# Shaping a nanobody against a moth fatty acid-binding protein

The target is fatty acid-binding protein 1-like from the moth Hyposmocoma kahamanoa, and the binder is a nanobody of 118 residues.

Target sequence: MAYFGKEFKLDRQENYDGFVNFVYDGVADEQYRQALIADKPTMKLIKSGDGYAWCCTKADKSTHEERFVPGVEYDEVIGGKNAKHTTTVDGNVFTKVTKFPEGNITIKKEFKDNELVITYTCTKWEGTAVRYFKA

Starting nanobody: QVQLQESGGGLVQPGGSLRLSCAASGSVFSIVIMGWYRQVPGKERELVATITTAGRTDFADSARGRFTISRGNAKNTVYLQMNNLKPEDTAVYYCWSEEHLFEPGNTWGQGTQVTVSS

The two are predicted to dock like this:
Amino acid sequence: MAYFGKEFKLDRQENYDGFVNFVYDGVADEQYRQALIADKPTMKLIKSGDGYAWCCTKADKSTHEERFVPGVEYDEVIGGKNAKHTTTVDGNVFTKVTKFPEGNITIKKEFKDNELVITYTCTKWEGTAVRYFKA
Amino acid sequence: QVQLQESGGGLVQPGGSLRLSCAASGSVFSIVIMGWYRQVPGKERELVATITTAGRTDFADSARGRFTISRGNAKNTVYLQMNNLKPEDTAVYYCWSEEHLFEPGNTWGQGTQVTVSS
């Protein structure tokens, strides 16, 4: 409602370096991981057809878009691995689960007033990462 | 945005070799995986090889042992060395890049033709 089409800019983050280092271990070099951790993206959610699209603008102004239909799983091959994505919606909470053969990554996006809070967890990682975005 | 430009395709006899190159430009530091797919008309694109920024490589069974993949010193160029080429390797070869492991973010080149015939 009030958050559709609204831009939310990264304000602060907690333990996002832990999440990135765990998920990208053995895949990404230090330069890539540091660039990802240091990025200050802008996030926007829009309605798109029967579903939604997340629009992300990175600090270098490059953009990307992720479309989804709530509850509808879709497949993607990432780096030679088969991944399955599903986003569920419960009120102002958008939860994406990405399933790999070896485990899951869960990204929970919650709108609170003029704030977007994104929480990251994954299988076998004992930590939790949080990123806070303000409108 | 990432742009990918392939080169090195062409006509080669069976048993010959070709080296494909792919140069990335734009937001190149956001790339985590680069690689090659190929497509024969009327068929789906199939993976050939990938390489990550940490240097990890993966190959399709059809390429393993005959092809190698590497990155240039600046890590914005990827090379596919194809040896002992066979007629069934004839296809359009596409450079491909991925920006994320858990979000959409891939880019395709326009393709380069490889033809293996006597």
């Amino acid at each position: 409602m009030a958050y559709f089409g609204k831009e939310f800019k990264l304000d602060r983050q907690e333990n996002y370096d832990g999440f990135v280092n765990f998920v990208y271990d053995g895949v990404a070099d230090e330069q890539y991981r540091q660039a990802l951790i240091a990025d200050k993206p802008t996030m926007k959610l829009i309605k798109s057809g029967d579903g939604y699209a997340w629009c992300c603008t990175k600090a270098d102004k490059s953009t990307h878009e992720e479309r989804f239909v709530p509850g509808v799983e879709y497949d993607e091959v990432i780096g030679g691995k088969n991944a399955k994505h599903t986003t569920t919606v419960d009120g102002n909470v958008f939860t994406k689960v990405t399933k790999f053969p070896e485990g899951n990554i869960t990204i929970k996006k919650e709108f609170k007033d003029n704030e977007l809070v994104i929480t990251y967890t994954c299988t076998k990682w004992e930590g939790t990462a949080v990123r806070y975005f303000k409108a | 945005q990432v742009q990918l430009q392939e080169s090195g395709g062409g006509l080669v006899q069976p048993g010959g070799s070709l080296r494909l190159s792919c140069a990335a430009s734009g937001s190149v530091f956001s790339i985590v995986i680069m690689g090659w797919y190929r497509q024969v008309p009327g068929k789906e694109r199939e993976l050939v090889a990938t390489i990550t920024t940490a240097g990890r490589t993966d190959f399709a069974d059809s390429a393993r042992g005959r092809f190698t993949i590497s990155r240039g010193n600046a890590k914005n160029t990827v090379y596919l060395q194809m040896n002992n080429l066979k007629p069934e390797d004839t296809a359009v070869y596409y450079c491909w890049s991925e920006e994320h492991l858990f979000e959409p973010g891939n880019t395709w080149g326009q393709g380069t033709q490889v033809t293996v015939s006597s």

The target's site combines hydrophobic and aromatic helix residues (Phe19, Val23, Tyr24, Tyr32), loops around Val27 and Gly79, and strands bearing Lys58, His64, Glu66, Glu76 and Ile78. Numbering runs sequentially along each chain, without an antibody scheme. All structures and binding effects here are inferred by computation rather than observed. Each trial modifies the current lead, the best design so far, and is compared with it.

## Trial 1: His100Asn

His100Asn, in the binder's CDR3 loop, is predicted to destabilize the complex severely. The histidine lightly touches target Tyr24, Tyr32, Leu36, Lys58, His64 and Ile78. With asparagine, the nanobody cannot be placed reliably, so there are no new contacts to explain the loss. The starting design remains the current lead.

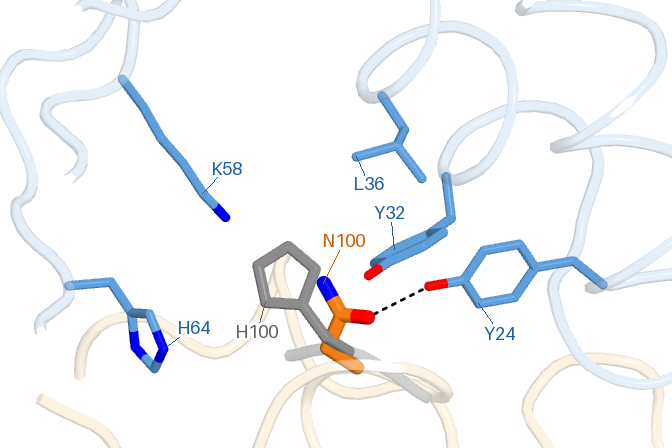
His100Asn, with the old side chain in gray, the new one in orange, and target Tyr24, Tyr32, Leu36, Lys58 and His64 in blue. Dashes in these pictures mark polar contacts in a single prediction; only those that persist from model to model count as bonds in the text.

## Trial 2: Ala54Ser + His100Tyr

With Ala54Ser + His100Tyr, predicted affinity is far lower. Binder Ala54, in CDR2, lies against target Val27 and Ala28 and shares a backbone hydrogen bond with Val27. Both substitutions add bulk and a hydroxyl, but no dependable binding arrangement emerges, and neither can be blamed individually. Both are dropped.

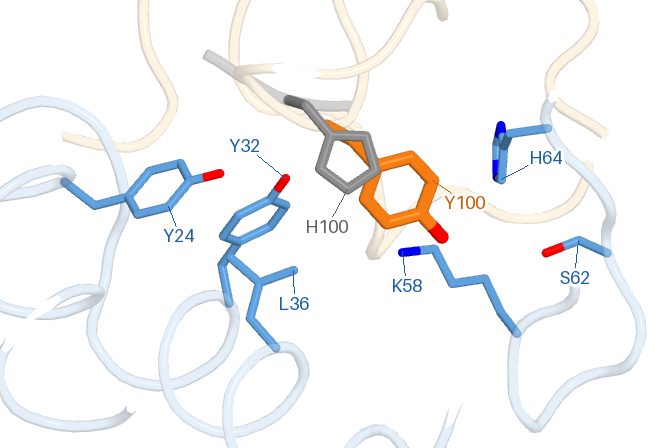
His100Tyr among target Tyr24, Tyr32, Leu36, Lys58, Ser62 and His64.

## Trial 3: Asp58Ile

The modelled interface deteriorates with Asp58Ile in CDR2. The aspartate has no persistent partner on the target, and isoleucine only grazes target Gly79. Meanwhile, binder Thr53 loses its packing against target Asp29. The added hydrophobic surface apparently finds too little to cover, and aspartate stays.

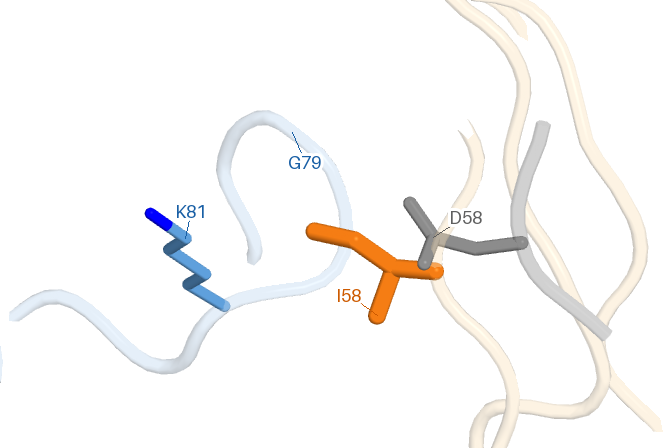
Asp58Ile beside target Gly79 and Lys81.

## Trial 4: Glu99Ser

Glu99Ser, in CDR3, sharply decreases predicted affinity. The glutamate forms a salt bridge with target Lys58, while its backbone hydrogen-bonds to target Tyr32. Serine is short and neutral, so lost reach or charge may matter, although this variant's position on the target is too uncertain to tell. Glutamate is retained.

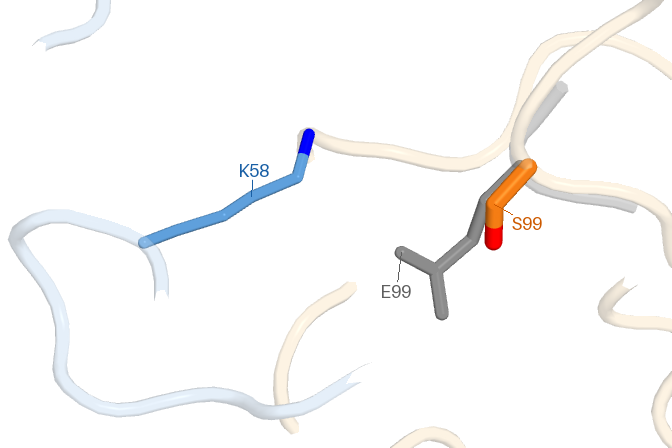
Glu99Ser beside target Lys58.

## Trial 5: Asn106Gln

Asn106Gln, in CDR3, is predicted to stabilize the complex. Asparagine merely brushes target Glu76, whereas glutamine hydrogen-bonds to the backbone of target Val77. One extra methylene plausibly brings the same amide within reach of the strand. Binder Thr53 also gains hydrogen bonds to the backbone of target Val27. This design becomes the current lead.

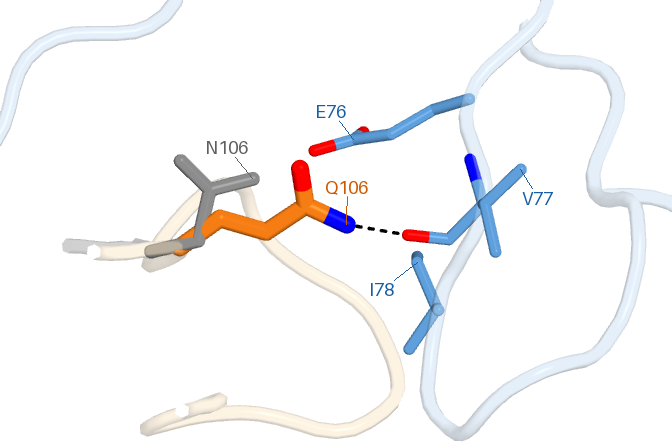
Asn106Gln alongside target Glu76, Val77 and Ile78.

## Trial 6: Phe29Ile + Leu101Ile

Predicted affinity increases with Phe29Ile + Leu101Ile. In CDR1, Ile29 rests against target Gln31 as phenylalanine does. In CDR3, Ile101 preserves the packing against target Val23 and Tyr24 and the hydrogen bond from its own backbone to Tyr24, but trades contact with target Val27 for Ile78.

Elsewhere, binder Gln1 and Gln106 gain hydrogen bonds to target Thr63 and Glu76, respectively, and binder Phe102 gains contact with target Val23. Binder Thr53 loses its bonds to target Val27, as does binder Glu103 its bond to target His64. Isoleucine's branching may suit the hydrophobic patch, but neither substitution can be credited alone. Both carry forward.

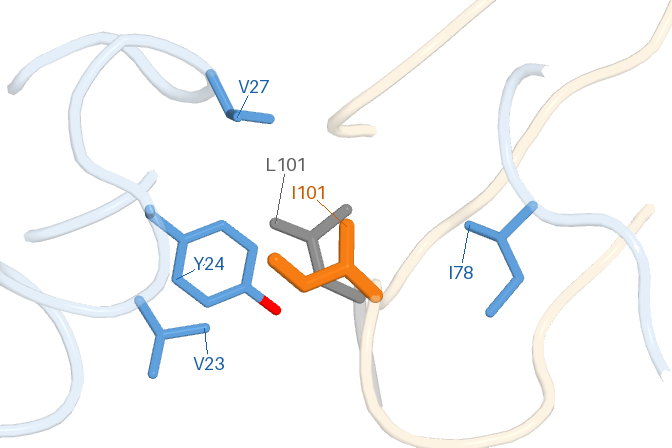
Leu101Ile among target Val23, Tyr24, Val27 and Ile78.

## Trial 7: Pro104Gly

Pro104Gly, in CDR3, leaves predicted affinity essentially unchanged. Proline sits against target Glu66, while glycine only skims target His64. New packing of binder Ser30 against target Lys58, and of binder Ile33 against target Ile78, may offset the missing ring. The current lead keeps proline.

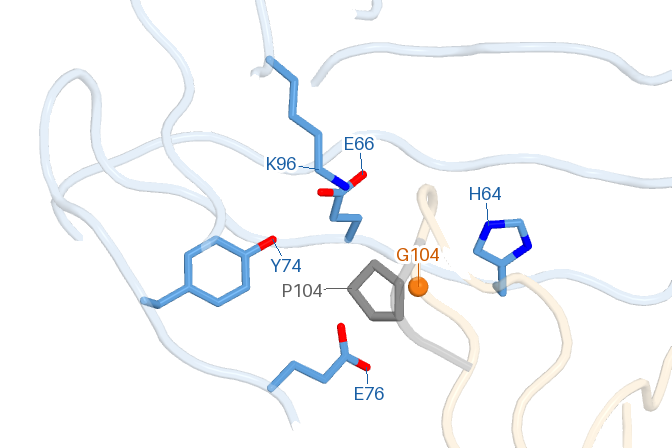
Pro104Gly with target His64, Glu66, Tyr74, Glu76 and Lys96.

## Trial 8: His100Asn

His100Asn, now in a binder carrying Ile29, Ile101 and Gln106, improves the modelled interface. Histidine's scattered light contacts give way to a hydrogen bond from asparagine to target Tyr24, and the substitution joins the current lead.

The same change is strongly unfavorable in trial 1, so its effect depends on the surrounding sequence. Neighboring Ile101 may help position the amide, though no trial isolates that possibility.

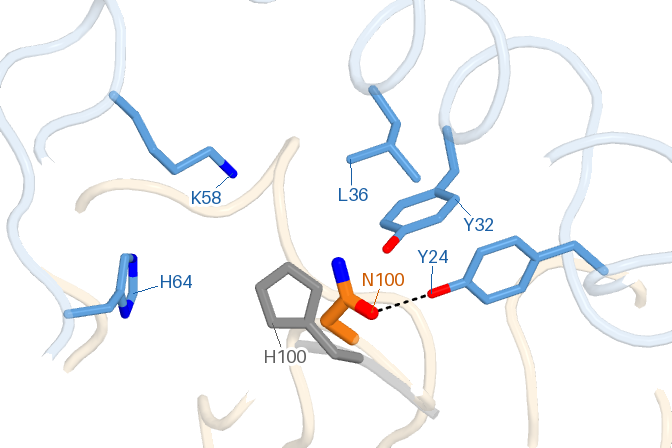
His100Asn among target Tyr24, Tyr32, Leu36, Lys58 and His64.

## Trial 9: Asp58Ile + Glu99Met

Asp58Ile + Glu99Met is predicted to destabilize the complex greatly. In the current lead, binder Asp58 still lacks a steady partner, and binder Glu99 bonds through its backbone to target Tyr32, without the earlier salt bridge. The variant yields no reliable bound structure, and this trial cannot separate the two effects. Neither substitution is kept.

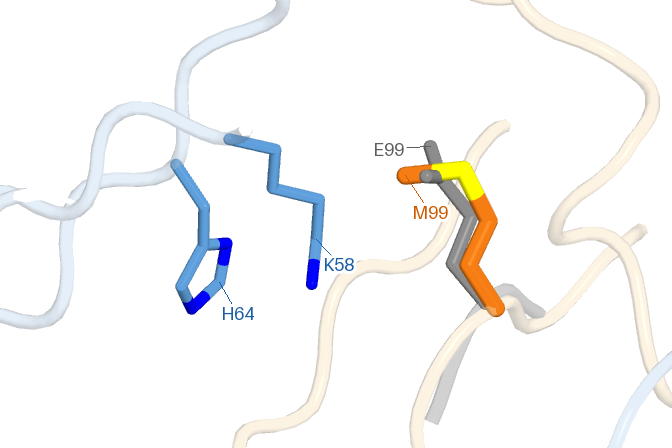
Glu99Met near target Lys58 and His64.

## Trial 10: Glu99Met

With Glu99Met alone, predicted affinity is much lower, so this substitution could account for the preceding result. The nanobody's placement is again uncertain. Glutamate's backbone bond to target Tyr32 does not explain the preference, since methionine has the same backbone. Its charge may help near target Lys58 even without a steady salt bridge. Glutamate stays.

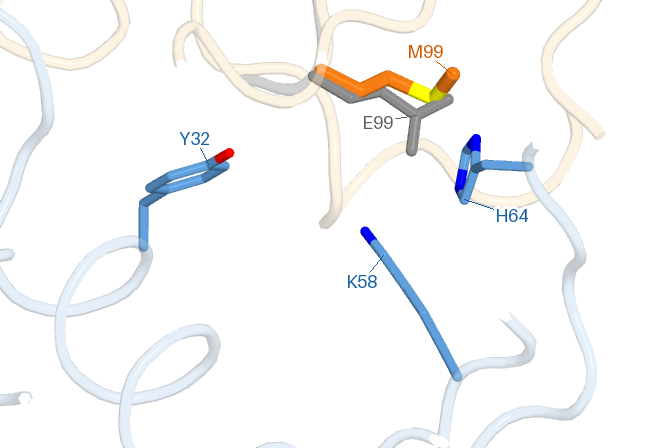
Glu99Met with target Tyr32, Lys58 and His64.

## Trial 11: Asn100Val

The modelled interface deteriorates markedly with Asn100Val. Valine's side chain cannot replace asparagine's hydrogen bond to target Tyr24 and makes only glancing contact with target Tyr24 and Tyr32. Binder Gln1 also loses its bond to target Thr63. A polar interaction seems to be surrendered for very little packing, and asparagine is retained.

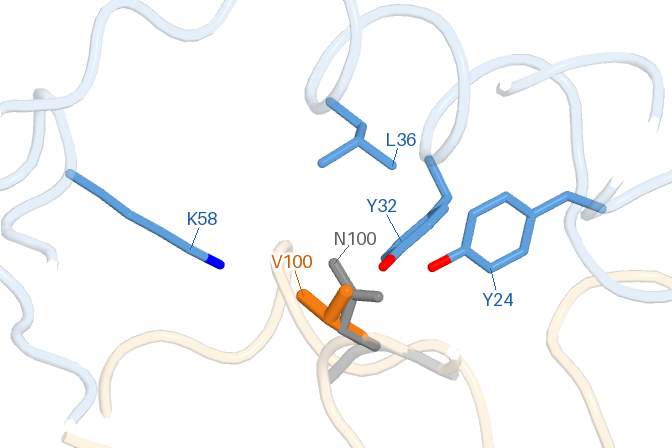
Asn100Val among target Tyr24, Tyr32, Leu36 and Lys58.

## Trial 12: Glu99Met + Pro104Gly

Predicted affinity decreases steeply with Glu99Met + Pro104Gly. Methionine keeps the backbone bond to target Tyr32 and lies against target Lys58, but cannot complement its charge. Glycine exchanges proline's packing against target Glu66 for faint contacts with target His64 and Glu76, and the backbone of binder Glu103 gains a bond to that histidine. Trials 7 and 10 point to methionine as the likelier cause. The pair is discarded.

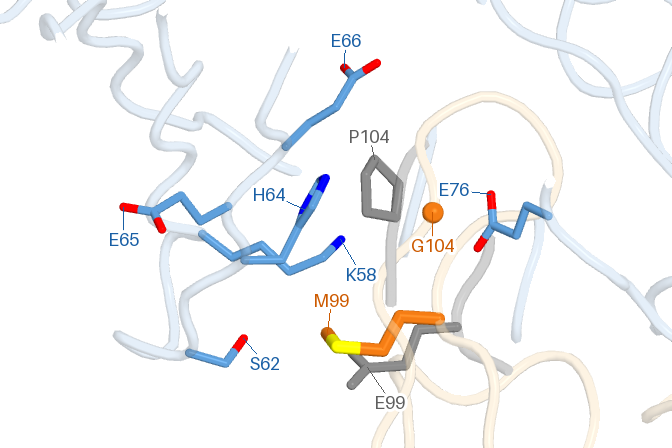
Glu99Met + Pro104Gly with target Lys58, Ser62, His64, Glu65, Glu66 and Glu76.

## Trial 13: Ser30Ala

Ser30Ala, in CDR1, is predicted to destabilize the complex substantially. Serine hydrogen-bonds to target Lys58, whereas alanine only grazes that lysine and target Tyr32. Binder Gln1, Thr50 and Trp96 also lose contacts with target Thr63, Gly79 and Ile78, respectively. The hydroxyl may therefore help seat the wider interface, and serine stays.

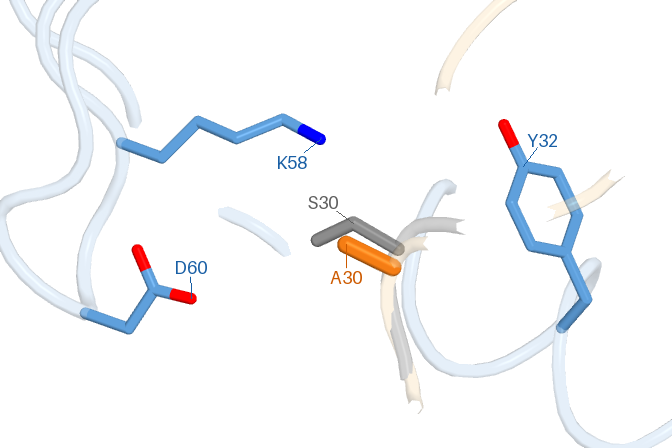
Ser30Ala near target Tyr32, Lys58 and Asp60.

## Trial 14: Ala54Ser

Ala54Ser on its own gives far lower predicted affinity. Serine preserves alanine's contacts with target Val27 and Ala28 and adds hydrogen bonds to the backbone of target Gly26 and Val27, so the contacts do not explain the result. Stripping water from the hydroxyl might cost more than those bonds return. The current lead keeps alanine.

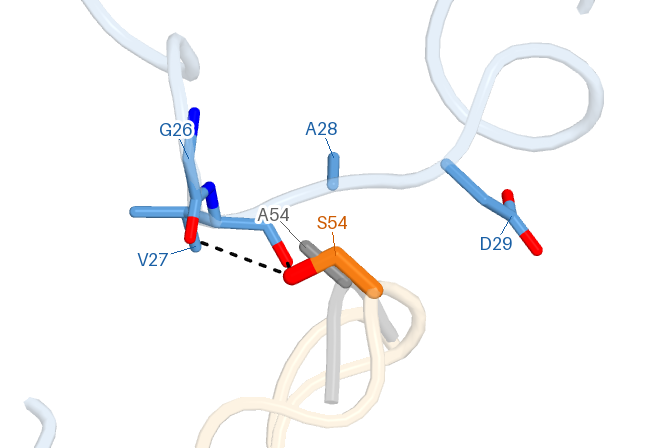
Ala54Ser beside target Gly26, Val27, Ala28 and Asp29.

## Trial 15: Ile29Ser

With Ile29Ser, the modelled interface deteriorates badly. Isoleucine's packing against target Gln31 gives way to a marginal contact with target Tyr32, and binder Trp96 loses its packing against target Ile78. Both phenylalanine and isoleucine reach Gln31, which suggests that this position needs nonpolar bulk. Isoleucine remains.

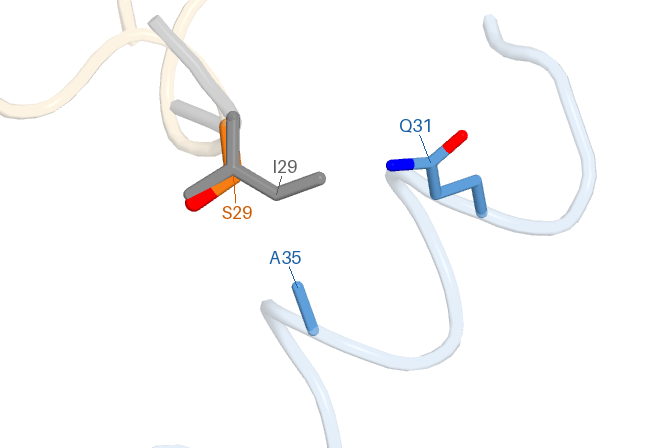
Ile29Ser near target Gln31 and Ala35.

## Trial 16: Gln106Leu

Gln106Leu greatly decreases predicted affinity. Leucine still lies against target Glu76 but cannot hydrogen-bond to the backbone of target Val77, and the packing of binder Trp96 against target Ile78 is lost. Taken with the shorter asparagine, this suggests that the position needs both reach and a polar tip. Glutamine is kept.

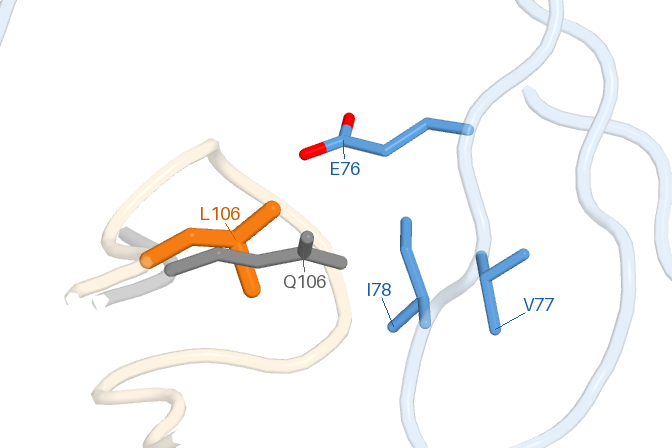
Gln106Leu alongside target Glu76, Val77 and Ile78.

## Trial 17: Asn100Trp

Asn100Trp is predicted to destabilize the complex strongly. The small amide bonded to target Tyr24 becomes a bulky indole, and no trustworthy binding geometry results. Crowding is a plausible cause, though there are no contacts to confirm it. Asparagine stays.

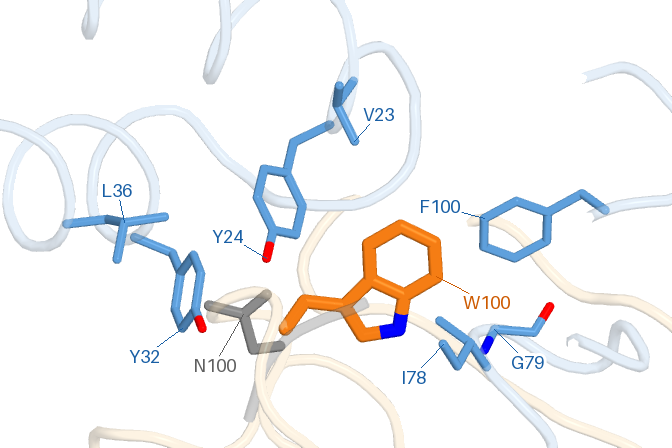
Asn100Trp among target Val23, Tyr24, Tyr32, Leu36, Ile78, Gly79 and Phe100.

## What this target wants from a binder

The best design overall comes from trial 8 and carries Phe29Ile + His100Asn + Leu101Ile + Asn106Gln. Its predicted affinity is far higher than the starting nanobody's, and its interface is modelled with confidence.

Final nanobody: QVQLQESGGGLVQPGGSLRLSCAASGSVISIVIMGWYRQVPGKERELVATITTAGRTDFADSARGRFTISRGNAKNTVYLQMNNLKPEDTAVYYCWSEENIFEPGQTWGQGTQVTVSS

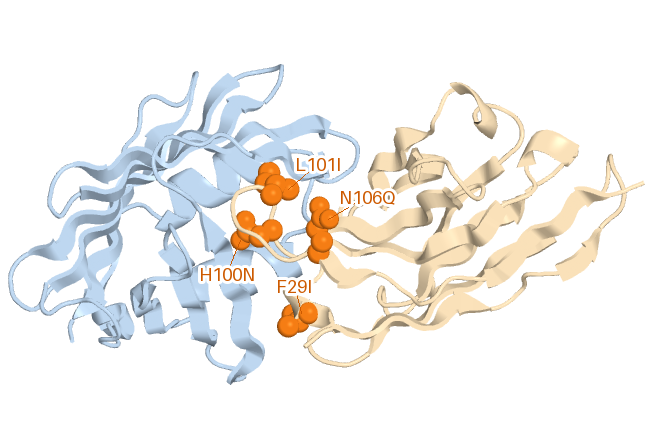
The whole final complex, with the target in pale blue, the binder in pale orange and the side chains that differ from the start as orange spheres.

The predictions favor a hydrophobic CDR3 tip. Binder Ile101 meets target Val23, Tyr24 and Ile78, while binder Phe102, never varied here, nestles among target Phe19, Val23, Tyr24, Leu36, Ile105 and Ile107. Around this tip they favor particular polar side chains: glutamate at 99, a compact asparagine at 100 to bond with target Tyr24 (given the other retained substitutions), and glutamine at 106 to reach the backbone of target Val77. Position 104 appears more tolerant.

In the other binder loops, the predictions favor nonpolar bulk at 29 against target Gln31, a serine hydroxyl at 30 for target Lys58, and a small nonpolar alanine at 54 against target Val27 and Ala28. They disfavor serine or methionine at 99, valine or tryptophan at 100, leucine at 106, serine at 29 or 54, alanine at 30 and, less strongly, isoleucine at 58.